# Substitutions in a minibinder against a Bacteroidota MmcQ/YjbR family DNA-binding protein

Target, the MmcQ/YjbR family protein: MTIEELQDICRELPGVTEDIKWENDLCFCVESKIFLVVGLNQSPATASFKATPEEFAAMTERSGFAPAPYLARHHWVLAKSIHHLTRQEWAQHARKAYELVVAKLPKKVQQALQQR

Starting minibinder, 93 residues: SPEEEYKKIISGDIELLEILKKEVEEAVENGESYKGAFTLFYNLVSEIIDEVAGNPELAEALKIILKIVQNVTDPYILLALIQIVIELLEEEL

Folding the sequences together gives this model.
């Protein structure tokens, strides 16, 4: 699993933008909300993402994963390496993170994203 | 009650922001890295915006803070923004 493969996964989601913020954080956003961040200042890269309560509970018990600092209550998961999940697993978690963020947007915005 | 649950949520947010503020202060004082704190602050405030949707003026103020912080690398500006969010949230209690 490479950073380029994760970029390809996220670019397929409607309305996703990507940007490097604060020098080393590759941020994947929808409507200015981050749903997945790749930490570029480690090798291998880390990644954090918003998860469902069920994903959060299951994943944070696994070696190589932890609650994201300060964001545990919002079910953000930190993967200590992007290599801890397969491409298919990253595609599933990235889509779910995206969906969780989109669900909080105004209905008209959600509908516009669905038509893309 | 819904109001009591809301205030409990807001109090928890304030506690997390105070901890984040202290950790940034210590990192600056000790010459340690604080750059990860910007992403954590951004994401935490993004979550808080959703929690305070019932107060549109507060939600808008927090959105402006997010626009500011995405272009900032100075930790003293980050510390000031953390404190401003704390003070805004304290008005909800």
């Amino acid at each position: 699993m490479t950073i380029e493969e994760l970029q390809d996964i996220c670019r397929e989601l409607p309305g996703v933008t990507e940007d490097i913020k604060w020098e080393n954080d590759l941020c994947f956003c929808v409507e200015s909300k981050i749903f997945l961040v790749v930490g570029l200042n480690q090798s291998p890269a880390t990644a954090s993402f918003k998860a469902t309560p069920e994903e959060f509970a299951a994943m944070t018990e696994r070696s190589g994963f932890a609650p994201a600092p300060y964001l545990a209550r919002h079910h953000w998961v930190l993967a200590k390496s992007i290599h801890h999940l397969t491409r298919q697993e990253w595609a599933q978690h990235a889509r779910k993170a995206y969906e969780l963020v989109v669900a909080k947007l105004p209905k008209k915005v959600q509908q516009a994203l669905q038509q893309r | 009650s819904p109001e009591e649950e809301y205030k409990k949520i807001i109090s928890g947010d304030i506690e997390l922001l105070e901890i984040l503020k202290k950790e940034v202060e210590e990192a600056v004082e000790n010459g340690e890295s604080y750059k990860g704190a910007f992403t954590l602050f951004y994401n935490l405030v993004s979550e808080i915006i959703d929690e305070v949707a019932g107060n549109p003026e507060l939600a808008e103020a927090l959105k402006i803070i997010l626009k500011i912080v995405q272009n900032v690398t100075d930790p003293y500006i980050l510390l000031a923004l953390i404190q401003i969010v704390i003070e805004l949230l304290e008005e909800e209690l």

The site spans strands and loops of the target. Its W22, I34, V37, Y70, L71 and W76 offer nonpolar surface, with charged residues such as K21, D25, K33 and R73 nearby. Binder helix 2 supplies most of the starting interface, while helix 1 meets target Y70 and R73, and helix 3 reaches target K21 and W22.

All structures and changes in binding here come from prediction, not measurement. Each mutant is built on and compared with the parent, the best design so far.

## Mutant 1: F38I and L40V

In helix 2, binder F38 rests against target W22, and binder L40 against target P69 and Y70. With both side chains made smaller, predicted affinity is about the same, and the parent stays.

Binder I38 still meets target W22, and V40 keeps target Y70 but loses P69. Smaller hydrophobic residues appear adequate here.

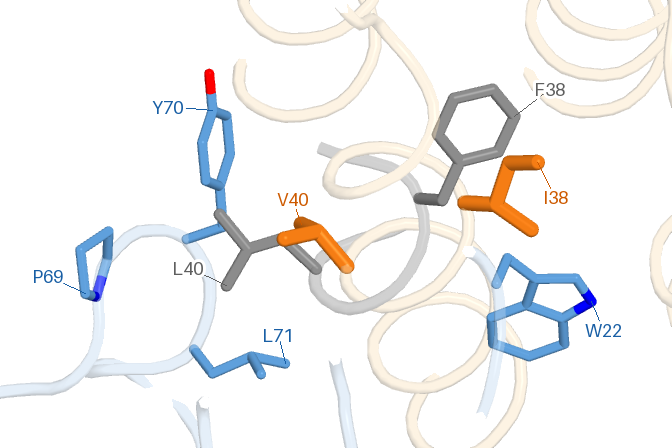
Binder F38I and L40V near target W22, P69, Y70 and L71, with old side chains in gray, new ones in orange and target residues in blue. The close-ups each come from a single predicted structure, whose polar contacts are dashed; the text follows the consensus of the predictions, so the two can differ.

## Mutant 2: S33D

Binder S33 sits in a loop and has no lasting contact with the target. Aspartate is predicted to leave binding essentially unchanged, so the parent is retained.

The new side chain only grazes target N41, probably too lightly to matter.

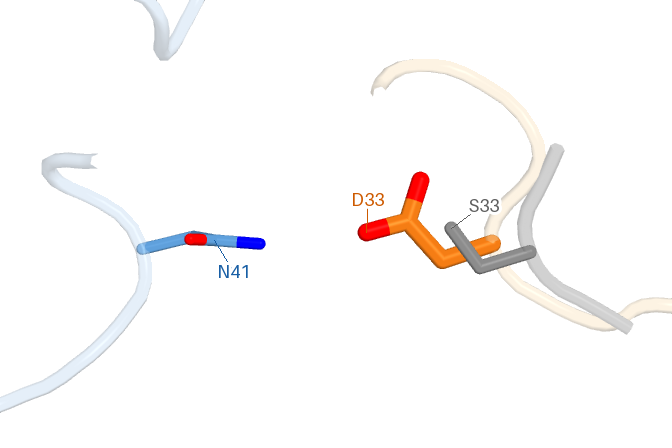
Binder S33D beside target N41.

## Mutant 3: F38Y and E51D

Binder F38 lies against target W22. Farther along helix 2, E51 forms a salt bridge with target R73 and a hydrogen bond with H74. The pair is predicted to diminish binding and is dropped.

Binder Y38 keeps the tryptophan contact, whereas the shorter D51 loses both polar interactions. Lost reach is a plausible cause, but the added hydroxyl at position 38 could also contribute.

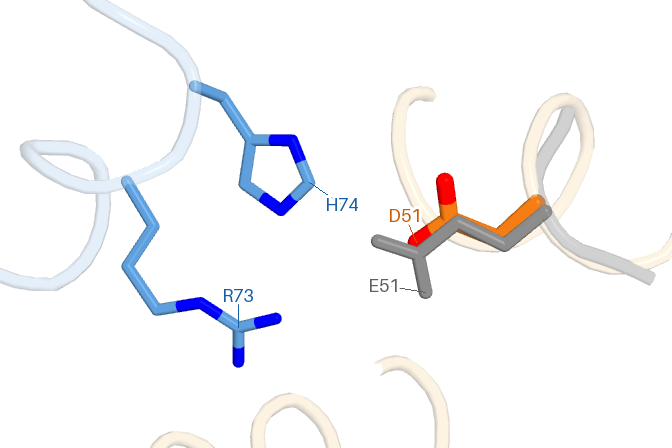
Binder E51D with target R73 and H74.

## Mutant 4: Q70R

Binder Q70, in helix 3, hydrogen-bonds to target K21. Predicted affinity holds roughly steady with arginine, and the parent stands.

R70 lies along target K21 and makes a backbone hydrogen bond with it, but also brings two positive charges together. These effects may cancel.

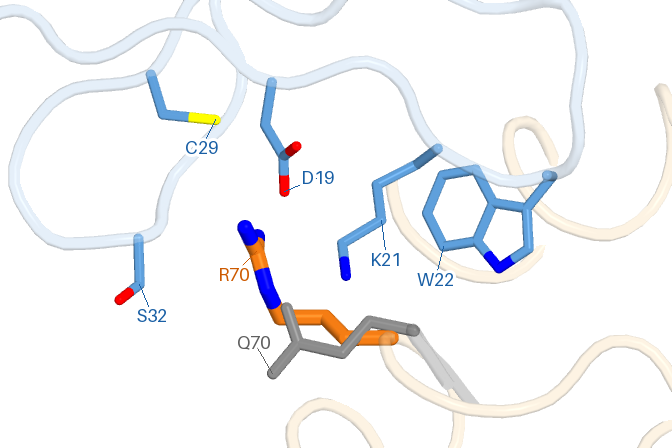
Binder Q70R among target D19, K21, W22 and S32.

## Mutant 5: E23D and Y42E

Binder E23, in helix 1, hydrogen-bonds to target Y70. Binder Y42, in helix 2, sits against target W22 and I34 and hydrogen-bonds to the backbone of S32. Predicted affinity decreases sharply, and neither substitution is kept.

Binder D23 preserves its hydrogen bond. E42 trades the tyrosine's contacts for a salt bridge with target K21, and binder T39 loses its packing against target W22 and V37. Putting a charge where a ring covered nonpolar surface is the likelier cause, although the pair does not isolate it.

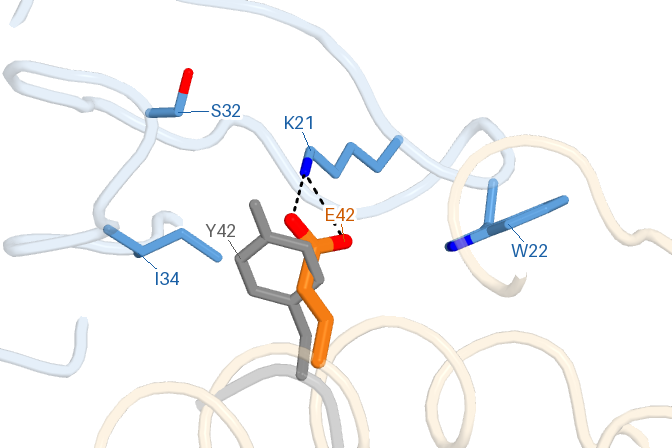
Binder Y42E with target K21, W22, S32 and I34.

## Mutant 6: L40V and E51I

Binder L40 contacts target P69 and Y70, while E51 engages target R73 and H74. Together the substitutions make little difference to predicted binding and are not adopted.

The binder settles into a different position. V40 meets target Y70 and L71, and I51 has no stable partner. New salt bridges, from binder E23 to target R73 and binder K35 to target D25, may offset the losses.

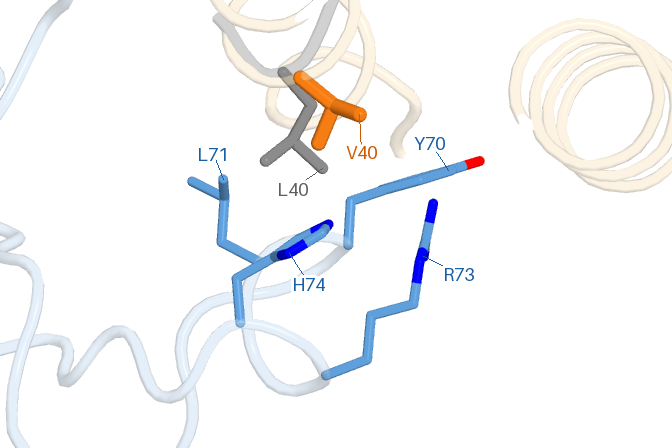
Binder L40V near target Y70, L71, R73 and H74, with the old binder overlaid on the new pose.

## Mutant 7: K35Q

Binder K35, in helix 2, forms a salt bridge with target E23. Glutamine leaves predicted affinity about level, and the parent remains.

Q35 hydrogen-bonds to the backbone of target W22, which may compensate for the missing charge pair.

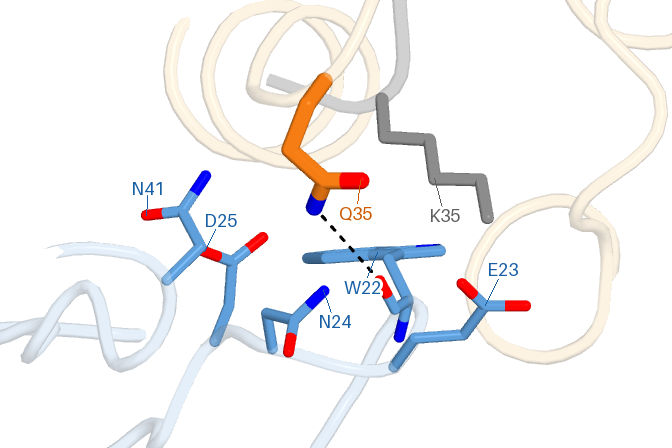
Binder K35Q near target W22, E23, N24 and D25.

## Mutant 8: T39Y

Binder T39, in helix 2, touches target W22 and V37 and hydrogen-bonds to D25. Tyrosine is predicted to diminish binding, so threonine stays.

Y39 keeps both nonpolar contacts but bonds to target S48 in place of D25, and binder L44 loses target L71. The rigid ring may disturb how the helix sits.

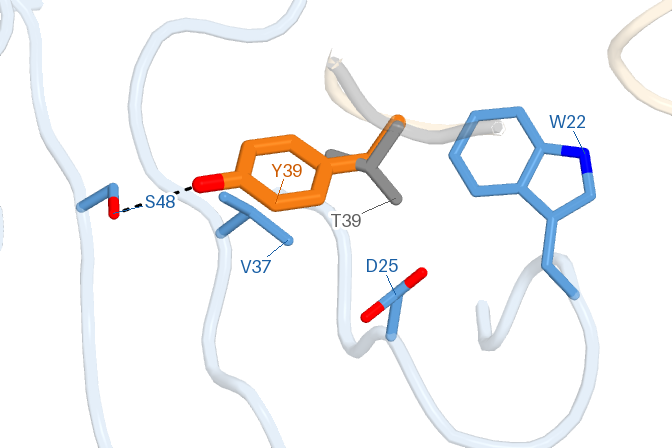
Binder T39Y with target W22, D25, V37 and S48.

## Mutant 9: E23M

Binder E23 links helix 1 to target Y70 through a hydrogen bond. With methionine, predicted affinity decreases, and the substitution is discarded.

M23 only brushes the tyrosine, and binder L16, L40 and L44 lose contact with target Y70, P69 and L71, respectively. The hydrogen bond may help hold this target loop against the binder.

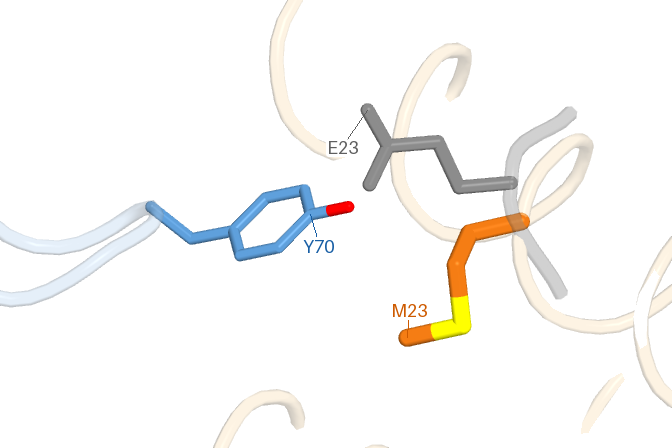
Binder E23M beside target Y70.

## Mutant 10: L16V and S33D

Binder L16, in helix 1, leans on target Y70, while binder S33 has no regular partner. The combination is predicted to boost binding and becomes the parent.

V16 still meets target Y70, and binder D33 skims target N41. Binder G12 gains a backbone hydrogen bond with target R73, and binder E23 now packs against Y70, although binder I19 loses that ring. Since S33D alone is neutral, the smaller valine probably helps by letting helix 1 resettle, though it may need the aspartate too.

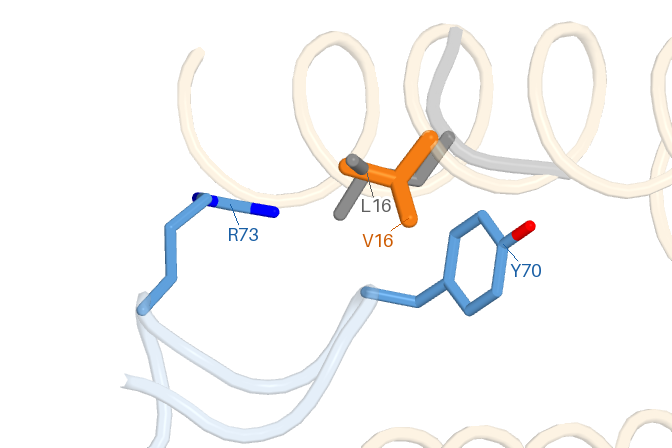
Binder L16V with target Y70 and R73.

## Mutant 11: Y42F and E47Y

Binder Y42 contacts target W22, I34 and the S32 backbone. Binder E47, also in helix 2, pairs with target K50, touches H74 and hydrogen-bonds to W76. The substitutions are predicted to diminish binding greatly and are set aside.

F42 keeps its packing but cannot make the backbone hydrogen bond. Y47 lies against target K50, H74 and W76 and still bonds to W76, but the salt bridge is gone. Either polar loss, or the added bulk at position 47, could be responsible.

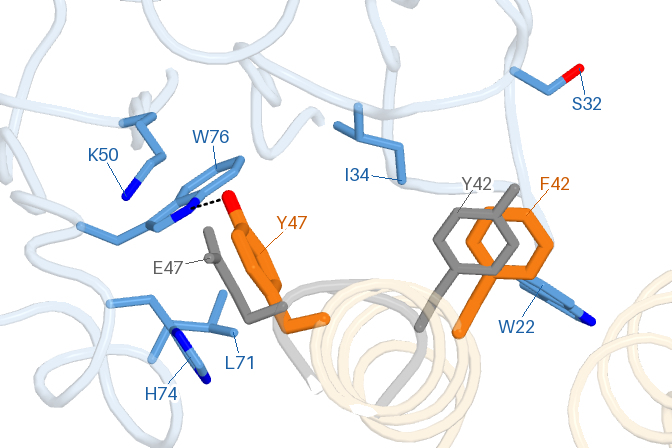
Binder Y42F and E47Y among target W22, S32, I34, K50, H74 and W76.

## Mutant 12: K35A

Binder K35 retains its salt bridge with target E23 in this parent. Trimming it to alanine has little effect on predicted affinity, and lysine stays.

A35 hardly reaches target W22 and D25. As with glutamine, the result suggests that this salt bridge is dispensable.

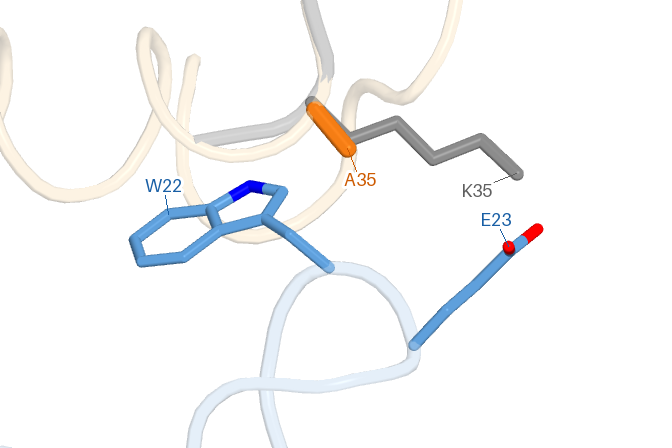
Binder K35A near target W22 and E23.

## Mutant 13: T39R and N43D

Binder T39 contacts target W22, V37 and D25. One helical turn along, N43 nestles against target I34, L71 and W76. Predicted binding is comparable to that of the parent, which is kept.

The binder repositions. R39 stretches across target W22, V37, L71 and W76 and hydrogen-bonds to S48, while D43 makes only faint contact. The long, flexible arginine may cover surface that position 43 gives up.

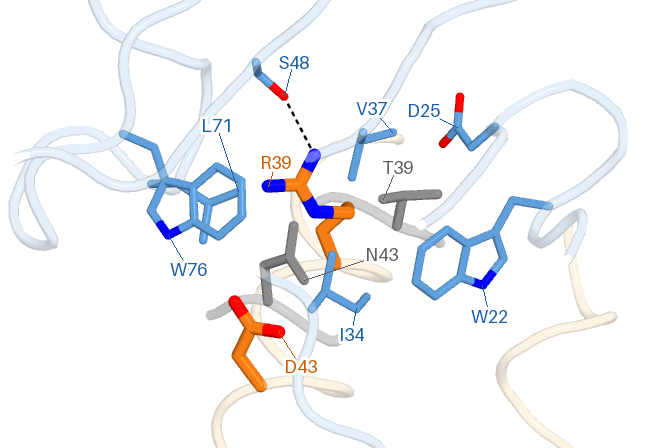
Binder T39R and N43D with target W22, I34, V37, S48, L71 and W76.

## Mutant 14: V16F and Y42V

Binder V16 touches target Y70, and Y42 engages target W22, I34 and S32. Predicted affinity decreases, so neither substitution carries forward.

In an altered pose, F16 lies against target R73 and H74, and binder D13 loses its salt bridge with R73. V42 keeps its nonpolar partners but lacks the hydrogen bond. Either the rearranged helix 1 contacts or the lost tyrosine could explain the decline.

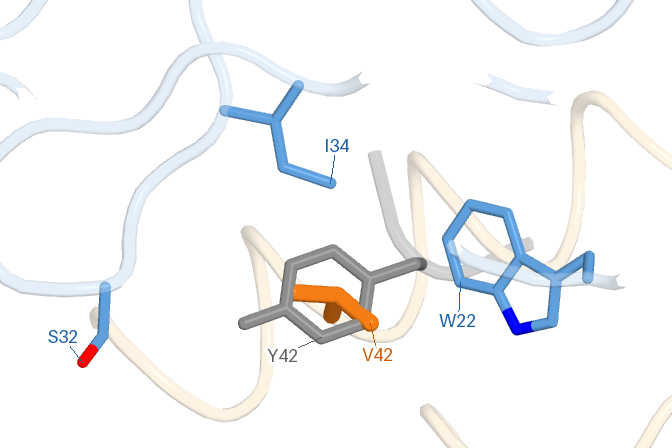
Binder Y42V with target W22, S32 and I34.

## Mutant 15: V16E

Binder V16 makes a nonpolar contact with target Y70. With glutamate, predicted affinity increases, and this mutant becomes the parent.

E16 forms a salt bridge with target R73 and a hydrogen bond with H74. The binder moves, so that its I9, G12 and D13 release R73, its D33 and A37 reach target Y70, and its T39 meets target I34. An acid able to reach this basic loop likely favors the new arrangement.

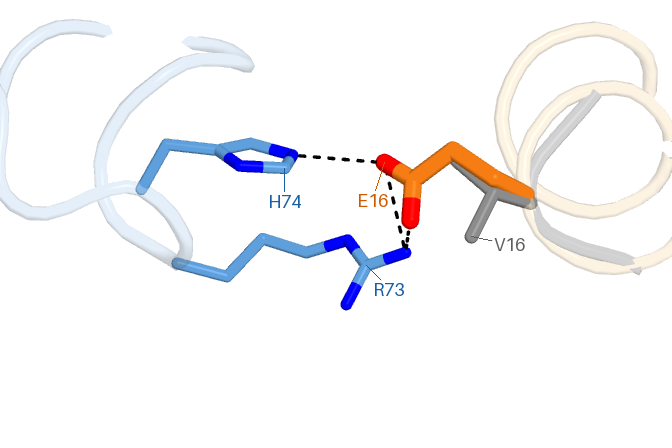
Binder V16E with target R73 and H74, the old binder superimposed on the new pose.

## Mutant 16: E16S and K35R

Binder E16 holds target R73 and H74. Binder K35 now rests on target W22, bonds to its backbone and pairs with D25. Changing both is predicted to diminish binding, and the parent stays.

The binder moves again. S16 scarcely contacts target Y70 and R73, and R35 pairs with target E23. Losing the glutamate's interactions is a likely cause, though the arginine may share responsibility.

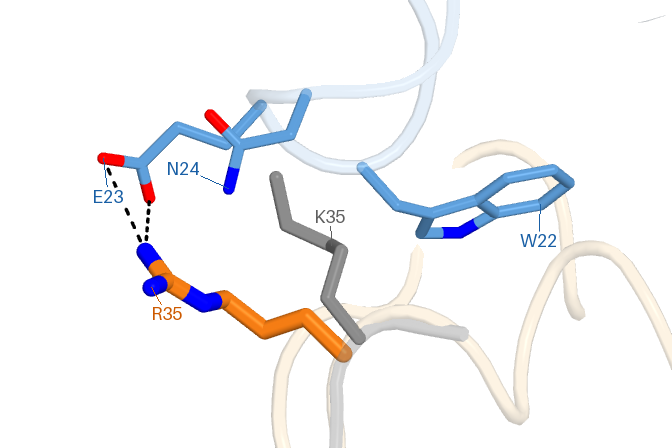
Binder K35R near target W22, E23 and N24, with the old binder overlaid on the new pose.

## Mutant 17: V72I

Binder V72, in a loop, has only marginal contact with target W22. Predicted affinity is much the same with isoleucine, which is not adopted.

I72 remains just as peripheral, so its extra carbon probably buries little surface.

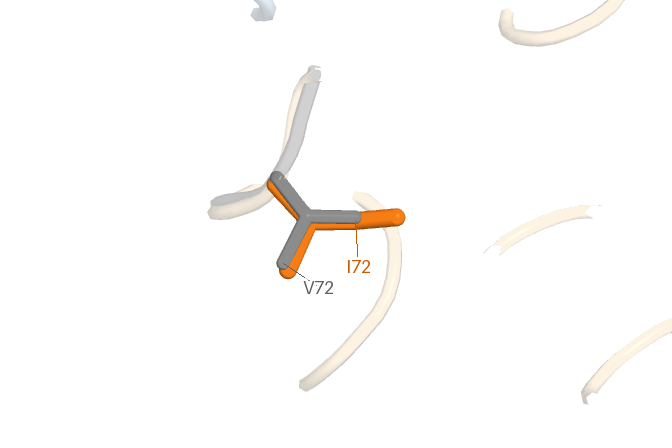
Binder V72I, with no target residue close enough to draw.

## The final design

The best design overall is mutant 15, which carries L16E and S33D relative to the start. It is predicted to bind better than the starting design, and its interface is modelled with confidence.

Final sequence: SPEEEYKKIISGDIEELEILKKEVEEAVENGEDYKGAFTLFYNLVSEIIDEVAGNPELAEALKIILKIVQNVTDPYILLALIQIVIELLEEEL

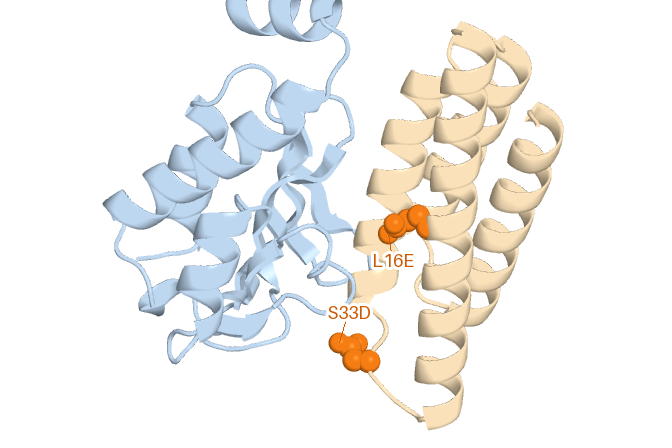
The final complex, with the target in pale blue, the binder in pale orange and the side chains changed by L16E and S33D as orange spheres.

## What this target wants from a binder

The predictions favor a helix that covers target W22, I34 and L71 with nonpolar surface, here from binder F38, T39, L40 and Y42, with N43 alongside. Smaller hydrophobic residues are tolerated at positions 38 and 40 in the starting design. Tyrosine is the safest choice at 42, since every mutant replacing it has lower predicted affinity, although each carries a second substitution. At 39, threonine is preferred to tyrosine, while arginine is tolerated together with N43D.

Around this core, the predictions favor acidic side chains. Glutamate at binder position 16, facing target R73 and H74, has the clearest support. Binder E47 and D50 pair with target K104 and K33 in the final model, and binder E23 is preferred to methionine beside target Y70.

Single substitutions at binder positions 33, 35, 70 and 72 change little in the parents where they are tried. The predictions argue against T39Y, E23M, the F38Y and E51D pair, and the E16S and K35R pair, and most strongly against combining Y42E with E23D or Y42F with E47Y.